User: The target is a Rap1a immunity protein domain-containing protein from Kiloniella, and the binder is a 64-residue minibinder.

Target sequence: MKYIMLLIAALTLTACPHQASRQSLQTAYDLSRDSEYSGKEFYDRCSNTQTDTRENQRERDICTWYIANVTSNKDVKQITCHPQWPSARMRHDMVVDYMNKNPDIQHNTARQIIINAMNSRYPCS

Starting design: MGELSDDQREFLRDAEEILDMFGVDPKTKEKALKEIRKALEEADSDDIDEFKPSASSKLMAFLD

The two are predicted to dock like this:
Amino acid sequence: MKYIMLLIAALTLTACPHQASRQSLQTAYDLSRDSEYSGKEFYDRCSNTQTDTRENQRERDICTWYIANVTSNKDVKQITCHPQWPSARMRHDMVVDYMNKNPDIQHNTARQIIINAMNSRYPCS
Amino acid sequence: MGELSDDQREFLRDAEEILDMFGVDPKTKEKALKEIRKALEEADSDDIDEFKPSASSKLMAFLD
């Protein structure tokens, strides 16, 4: 009986893998419009969301949503040259990879980190 | 297809991908994309800063 209760709890966690609340998505959207959002905080939340695991699925979805919103903002699109074909997941994975290869990014804003990542991958020539 | 700009079409592609990532079923996804397209058209602008707030609000409403 004890182990049945543990299995039920595990199944309920598995049955609700996408519990990013509307509040979390709204907060991430609002942060995507804040040009001063901390690069250190962005790094701390998103630097290990490239791997698709159950444990980071919620954070990965939120980070993908955030990065997609930043890269689609008018001010960012005007100074980046990425083509339309990279998916939101591909843009997320590229930004996360960039952060992991450039660990001295804590003084930059999240917006600037994302711009630099996009321009490193898709130079404006 | 309607008079959606390139930037509006990119938003729709991102919205569909986000809906898929959140495990939204195909019928709900179809409904969501129709409402998002309607919000894009109702914004009456190809300016990202003008169409994105309402379209994003519609998208988030379907993600629970």

How does this design sit on the target?

Model: It uses mainly helices 1 and 3. On helix 1, binder D7 and E10 form salt bridges with target K77, and binder D14 with target R91, while binder I18 rests on target W65. On helix 3, binder K52 hydrogen-bonds to target N69, S72 and N73, and binder L59 and M60 cover a patch around target L25 and W65.

All structures and outcomes here are computed predictions, not laboratory measurements. Each step mutates the best binder so far, called the parent, and is compared with it.

User: What does F22→N + S56→N do?

Model: The pair ranks better and becomes the parent. On helix 1, F22 lay against target L25 and D61, whereas N22 only grazes D61. On helix 3, N56 keeps serine's contact with target Y29 and adds hydrogen bonds to target W65 and N69. The longer polar side chain may help, but neither mutation is tested alone.

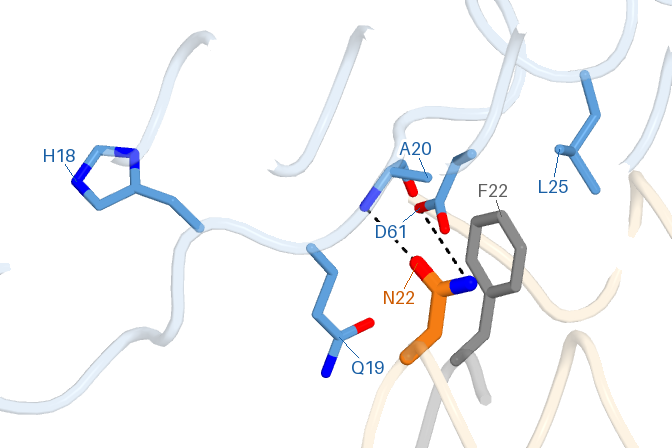
F22→N near target L25 and D61, with the old side chain gray, the new one orange and target residues blue. These views use one predicted model apiece and draw its polar contacts as dashes; a bond that most other predictions lack is treated as absent in the text.

User: How about F11→V, in helix 1?

Model: Predicted affinity increases, so V11 is carried forward. The phenylalanine leaned on target W65, while valine has no steady partner. Perhaps a smaller residue lets the helix settle more comfortably, though the contacts do not clearly explain the gain.

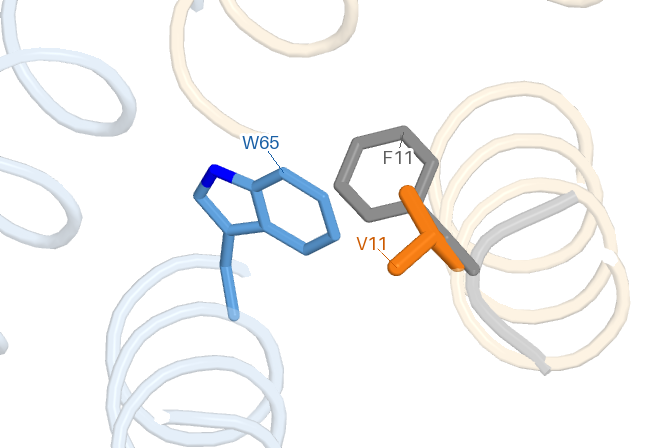
F11→V beside target W65.

User: And E17→D, farther along that helix?

Model: The predicted effect is negative, and the parent stays. E17 touches target A88 and R89 and hydrogen-bonds to their backbone, but D17 engages only A88. Aspartate has the same charge and is one carbon shorter, which suggests that reach matters here.

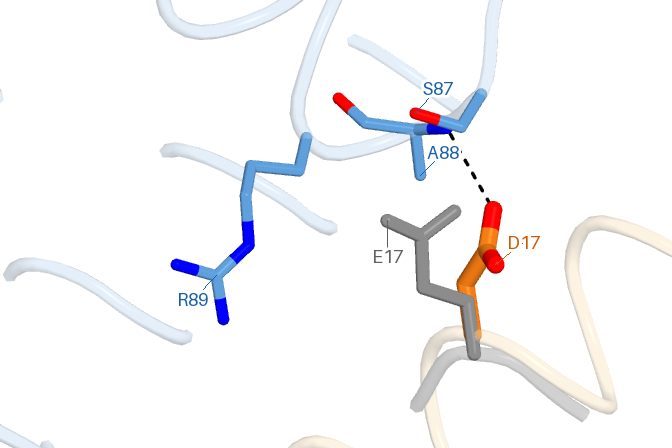
E17→D with target S87, A88 and R89.

User: What happens with M60→Q, in helix 3?

Model: It is predicted to be strongly damaging. Methionine spreads across target R22, L25, Q26 and W65, while glutamine retains only L25 and Q26. The two are similar in length, so the likely problem is a polar amide on a largely hydrophobic patch.

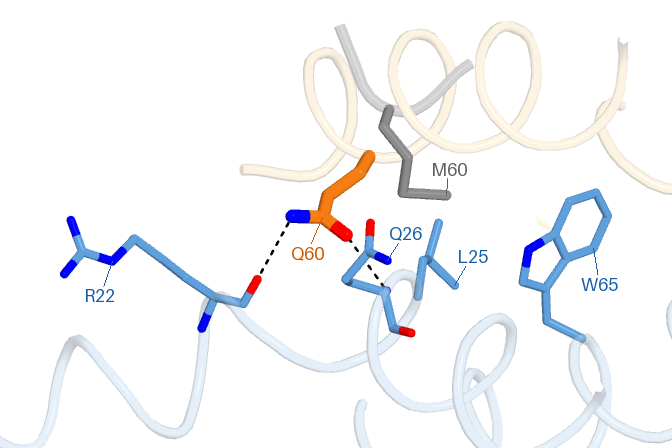
M60→Q among target R22, L25, Q26 and W65.

User: What about L59→I + D64→A?

Model: This step ranks far worse. On helix 3, L59 rests on target W65, whereas isoleucine meets target L25 instead. At the binder's end, A64 still touches target R22 but lacks aspartate's salt bridge to it and its contact with target Q19. Either the altered packing or the missing charge could be responsible.

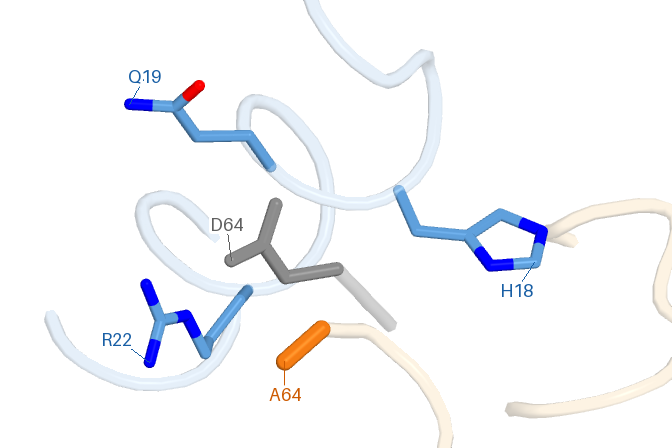
D64→A near target H18, Q19 and R22.

User: How does M21→Y + K52→S fare?

Model: By the model, it is much less likely to bind. In the parent, M21 on helix 1 lies against target R60, D61 and T64, and K52 hydrogen-bonds to target N69, S72 and N73. The variant cannot be placed reliably, so crowding by tyrosine and lost reach with serine are only possibilities.

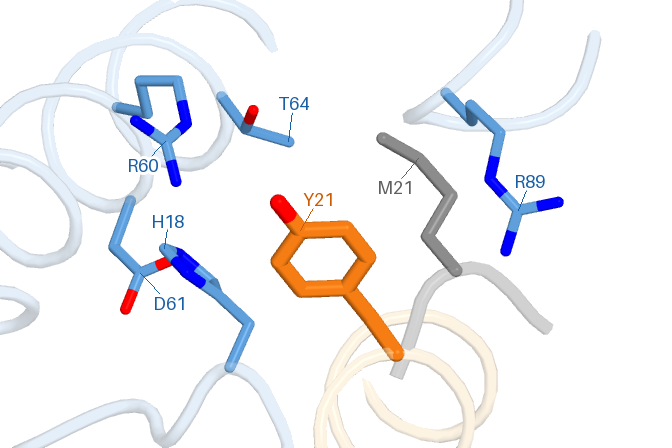
M21→Y near target R60, D61 and T64.

User: And K52→Q by itself?

Model: Predicted affinity decreases sharply. Glutamine keeps a hydrogen bond to target N69 but gives up those to the N69 backbone, S72 and N73, along with the contact with target Y29. Lysine's long chain and charged tip seem suited to reaching this cluster of hydrogen-bond acceptors.

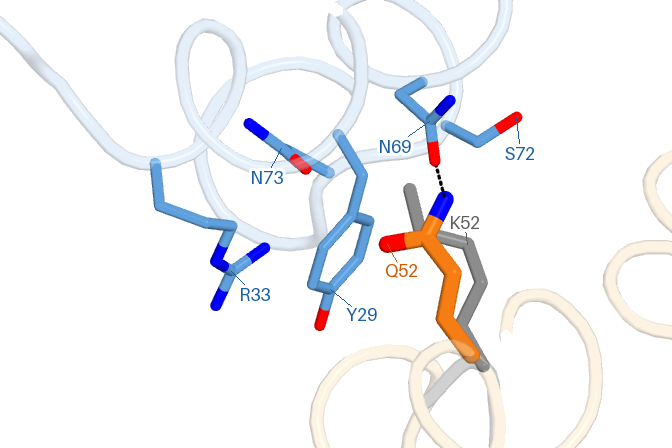
K52→Q with target Y29, N69, S72 and N73.

User: What does E17→A give?

Model: A strongly negative predicted effect, with no dependable binding arrangement. Alanine's methyl group cannot accept the hydrogen bonds that glutamate receives from the backbone of target A88 and R89. Together with the aspartate result, this suggests a need for both the carboxylate and the length.

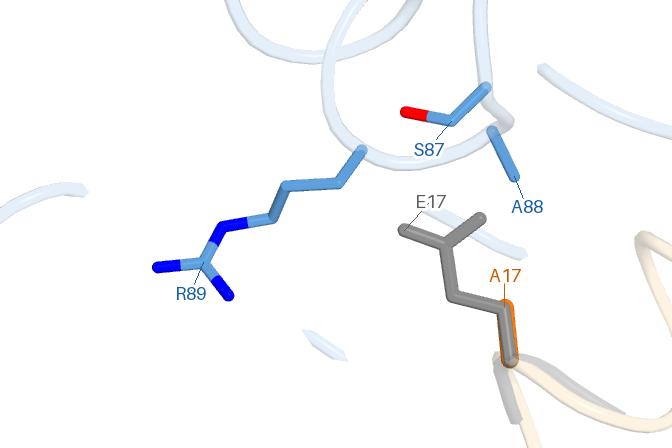
E17→A laid onto the parent's pose, beside target S87, A88 and R89.

User: What comes of D49→N + L63→N?

Model: The design ranks far worse, and its position on the target is uncertain. In the parent, D49 on helix 3 touches target K74 and hydrogen-bonds to its backbone, while L63 in the tail lies on target R22. A charge and a hydrophobic side chain disappear together, so their effects cannot be separated.

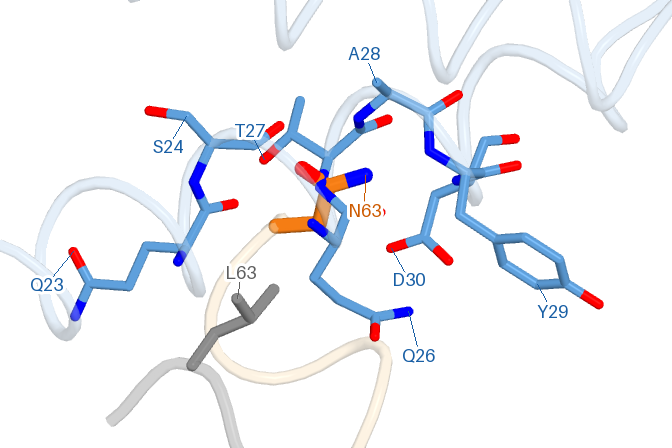
L63→N laid onto the parent's pose, with target Q23, Q26 and Y29 among the residues drawn.

User: How about E10→Y + K52→E?

Model: That combination is predicted to be severely damaging, and no trustworthy pose emerges. Tyrosine cannot replace E10's salt bridges to target K77 and R91. Glutamate at binder position 52 reverses the charge and cannot donate lysine's hydrogen bonds around target N69. Either could plausibly account for the drop.

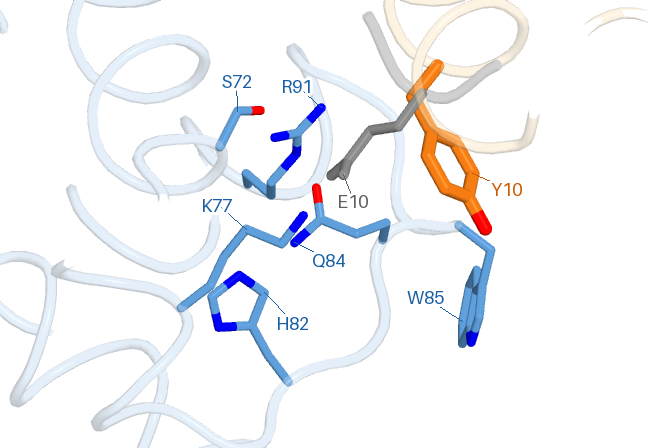
E10→Y near target K77, H82 and R91.

User: And I18→F + M60→Q?

Model: Predicted affinity decreases steeply. On helix 1, F18 keeps isoleucine's contact with target W65 and adds target L25. Q60 touches target L25 and hydrogen-bonds to target Q26, but loses methionine's packing against R22 and W65. M60→Q already ranks far worse alone, and the added ring does not rescue it.

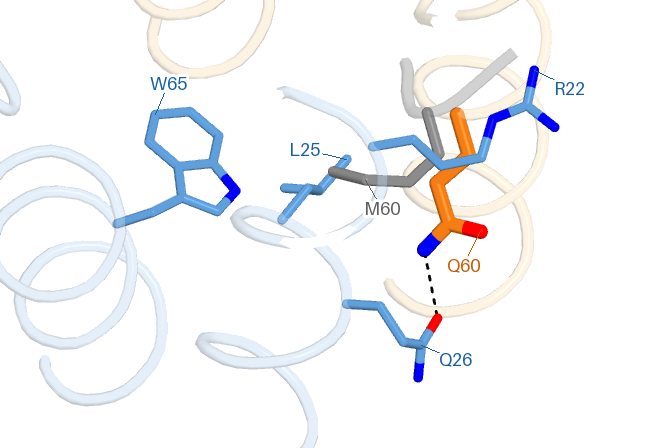
M60→Q with target R22, L25, Q26 and W65.

User: What is the result of I48→P + L63→I?

Model: It is predicted to be advantageous, and both mutations enter the parent. I48 touched target S72 and K74, while P48 meets target N73 and K74. It sits at the start of helix 3, where proline is often well accommodated. In the tail, I63 keeps leucine's contact with target R22 and also reaches target L25. Either or both may contribute.

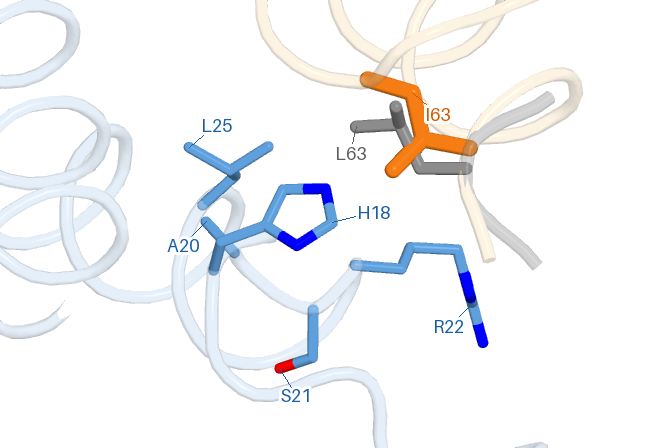
L63→I near target S21, R22 and L25.

User: What does D14→Y do, in helix 1?

Model: It ranks far below the new parent. Tyrosine preserves the contacts with target A68 and A88, and adds packing against target W65 and a hydrogen bond to its backbone. However, the salt bridge to target R91 is gone, and it appears to be worth more than the added contacts.

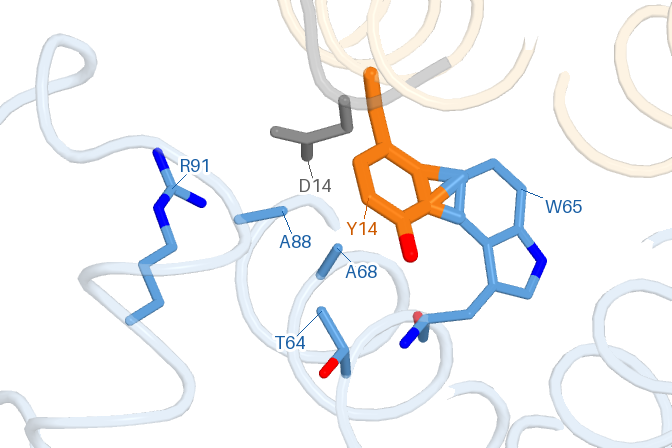
D14→Y among target W65, A68, A88 and R91.

User: And L59→H?

Model: The model makes binding much less likely and gives no reliable placement. Leucine offers a nonpolar surface to the ring of target W65. Histidine is flatter and more polar, and probably fits that spot poorly.

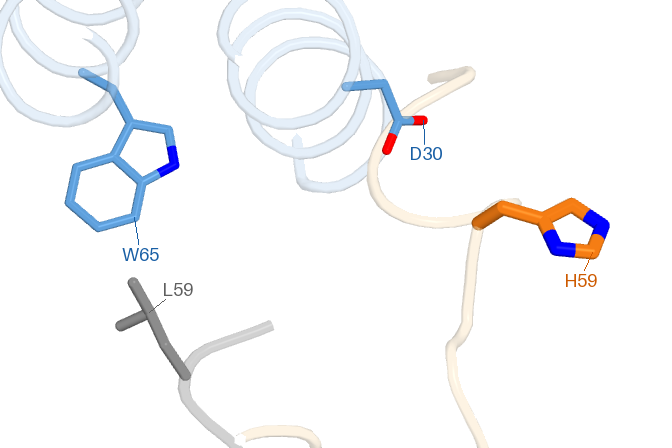
L59→H laid onto the parent's pose, with target D30 and W65.

User: How does E10→M + L59→K compare?

Model: Its predicted effect is strongly negative, leaving the pose unresolved. The parent's E10 pairs with target K77 and R91 and hydrogen-bonds to target H82, a role that methionine is ill suited to fill. Lysine puts a charge where L59 met target W65. Both are plausible causes.

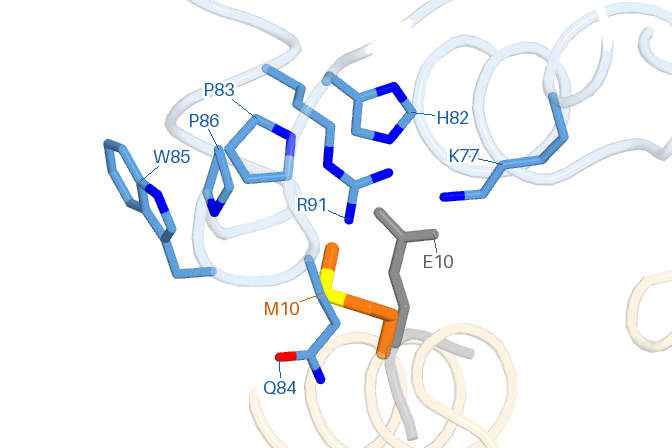
E10→M laid onto the parent's pose, near target K77, H82 and R91.

User: What about V11→I + D14→N?

Model: This pair is predicted to be very damaging. Binder position 11 only brushes target S72 with either side chain. N14 loses aspartate's salt bridge to target R91 and most of its contact with target A68 and A88. The lost charge is the likelier cause, in line with D14→Y, although this step does not isolate it.

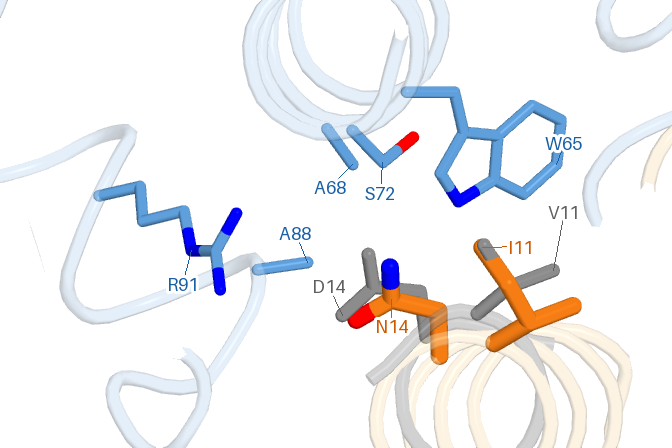
V11→I + D14→N with target A68, S72, A88 and R91.

User: And D14→Y + G23→Y?

Model: It ranks far worse, with no convincing pose. G23 sits in a binder loop and just skims target Q19, while D14 supplies a salt bridge to target R91. Since D14→Y alone carries a large predicted cost, this step says little about position 23.

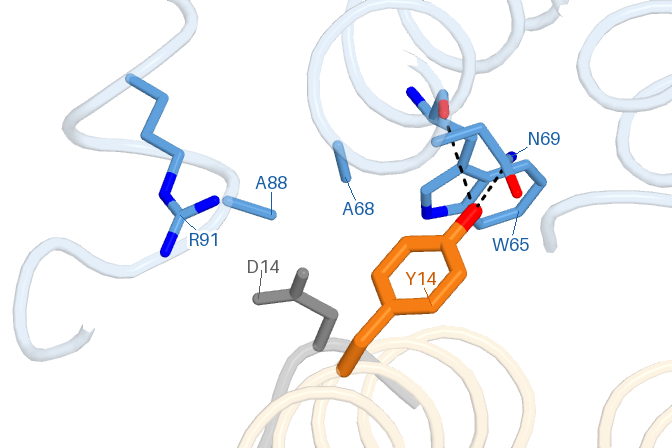
D14→Y near target W65, A68, A88 and R91.

User: What happens with E10→D + I63→D?

Model: Predicted affinity decreases greatly, and the variant's contacts cannot be read with confidence. The shorter D10 may fail to span target K77, H82 and R91 as glutamate does. D63 could in principle pair with target R22, but it removes the hydrophobic side chain that lay on R22 and L25.

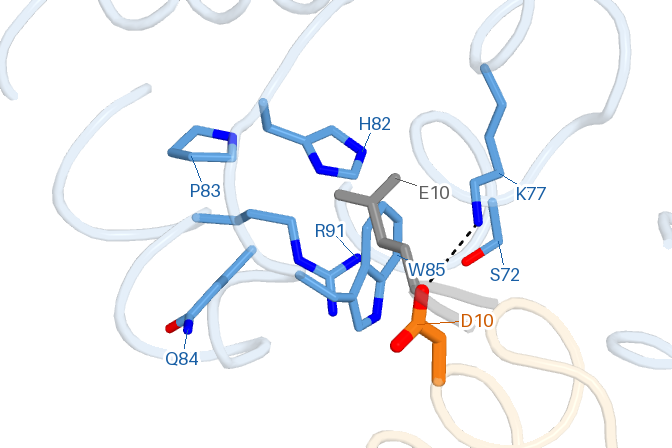
E10→D with target K77, H82 and R91.

User: How about N56→I, in helix 3?

Model: By the model, this variant is far less likely to bind. Isoleucine still lies against target Y29 but cannot make asparagine's hydrogen bond, which in this parent goes to target Q26. Binder E10 also loses its salt bridge to target R91, so a polar residue at 56 may help position the binder as a whole.

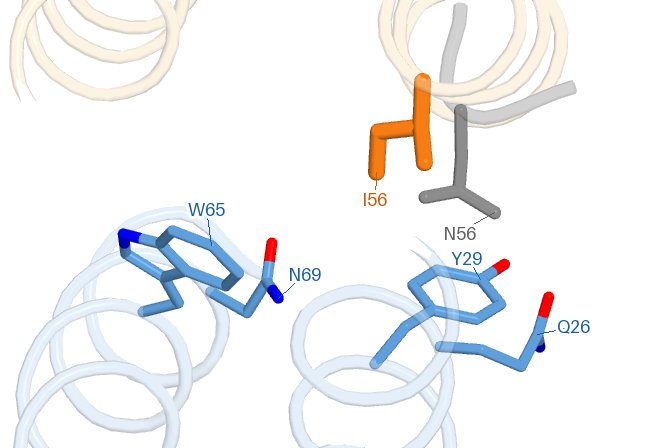
N56→I among target Q26, Y29, W65 and N69.

User: Which design is best overall?

Model: The one carrying F11→V + F22→N + I48→P + S56→N + L63→I. It ranks far better than the start, and its interface is predicted with confidence.

Final design: MGELSDDQREVLRDAEEILDMNGVDPKTKEKALKEIRKALEEADSDDPDEFKPSANSKLMAFID

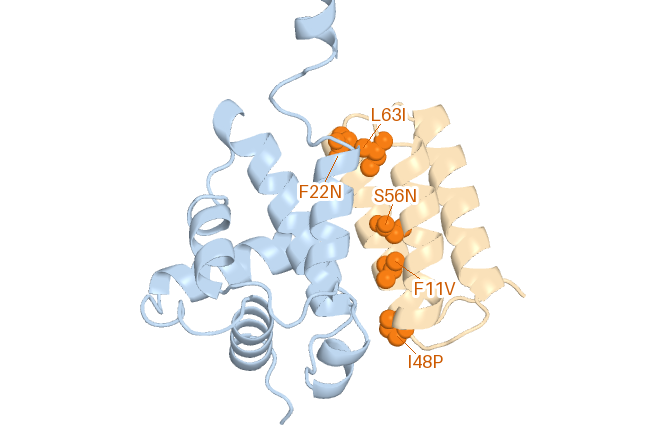
The final complex, with the target pale blue, the binder pale orange and side chains that differ from the start as orange spheres.

User: So what does this target want from a binder?

Model: The predictions favor an acidic face on helix 1: binder E10 against target K77, H82 and R91, binder D14 against target R91, and a full-length glutamate at 17 to reach the backbone of target A88 and R89. On helix 3, they favor lysine at 52 for target N69, S72 and N73, and asparagine at 56 beside target Q26 and Y29.

Nonpolar side chains complete the interface, with binder I18 and L59 on target W65, and binder M60 and I63 on target R22 and L25. Valine is preferred over phenylalanine at 11, while binder N22, P48 and I63 are supported only as parts of pairs.

The predictions argue against removing the acids at 10, 14 and 17, shortening E17, replacing K52, making position 56 hydrophobic, or putting polar residues at 59 and 60. Extra aromatic contact does not appear to repay a lost salt bridge or lost methionine packing.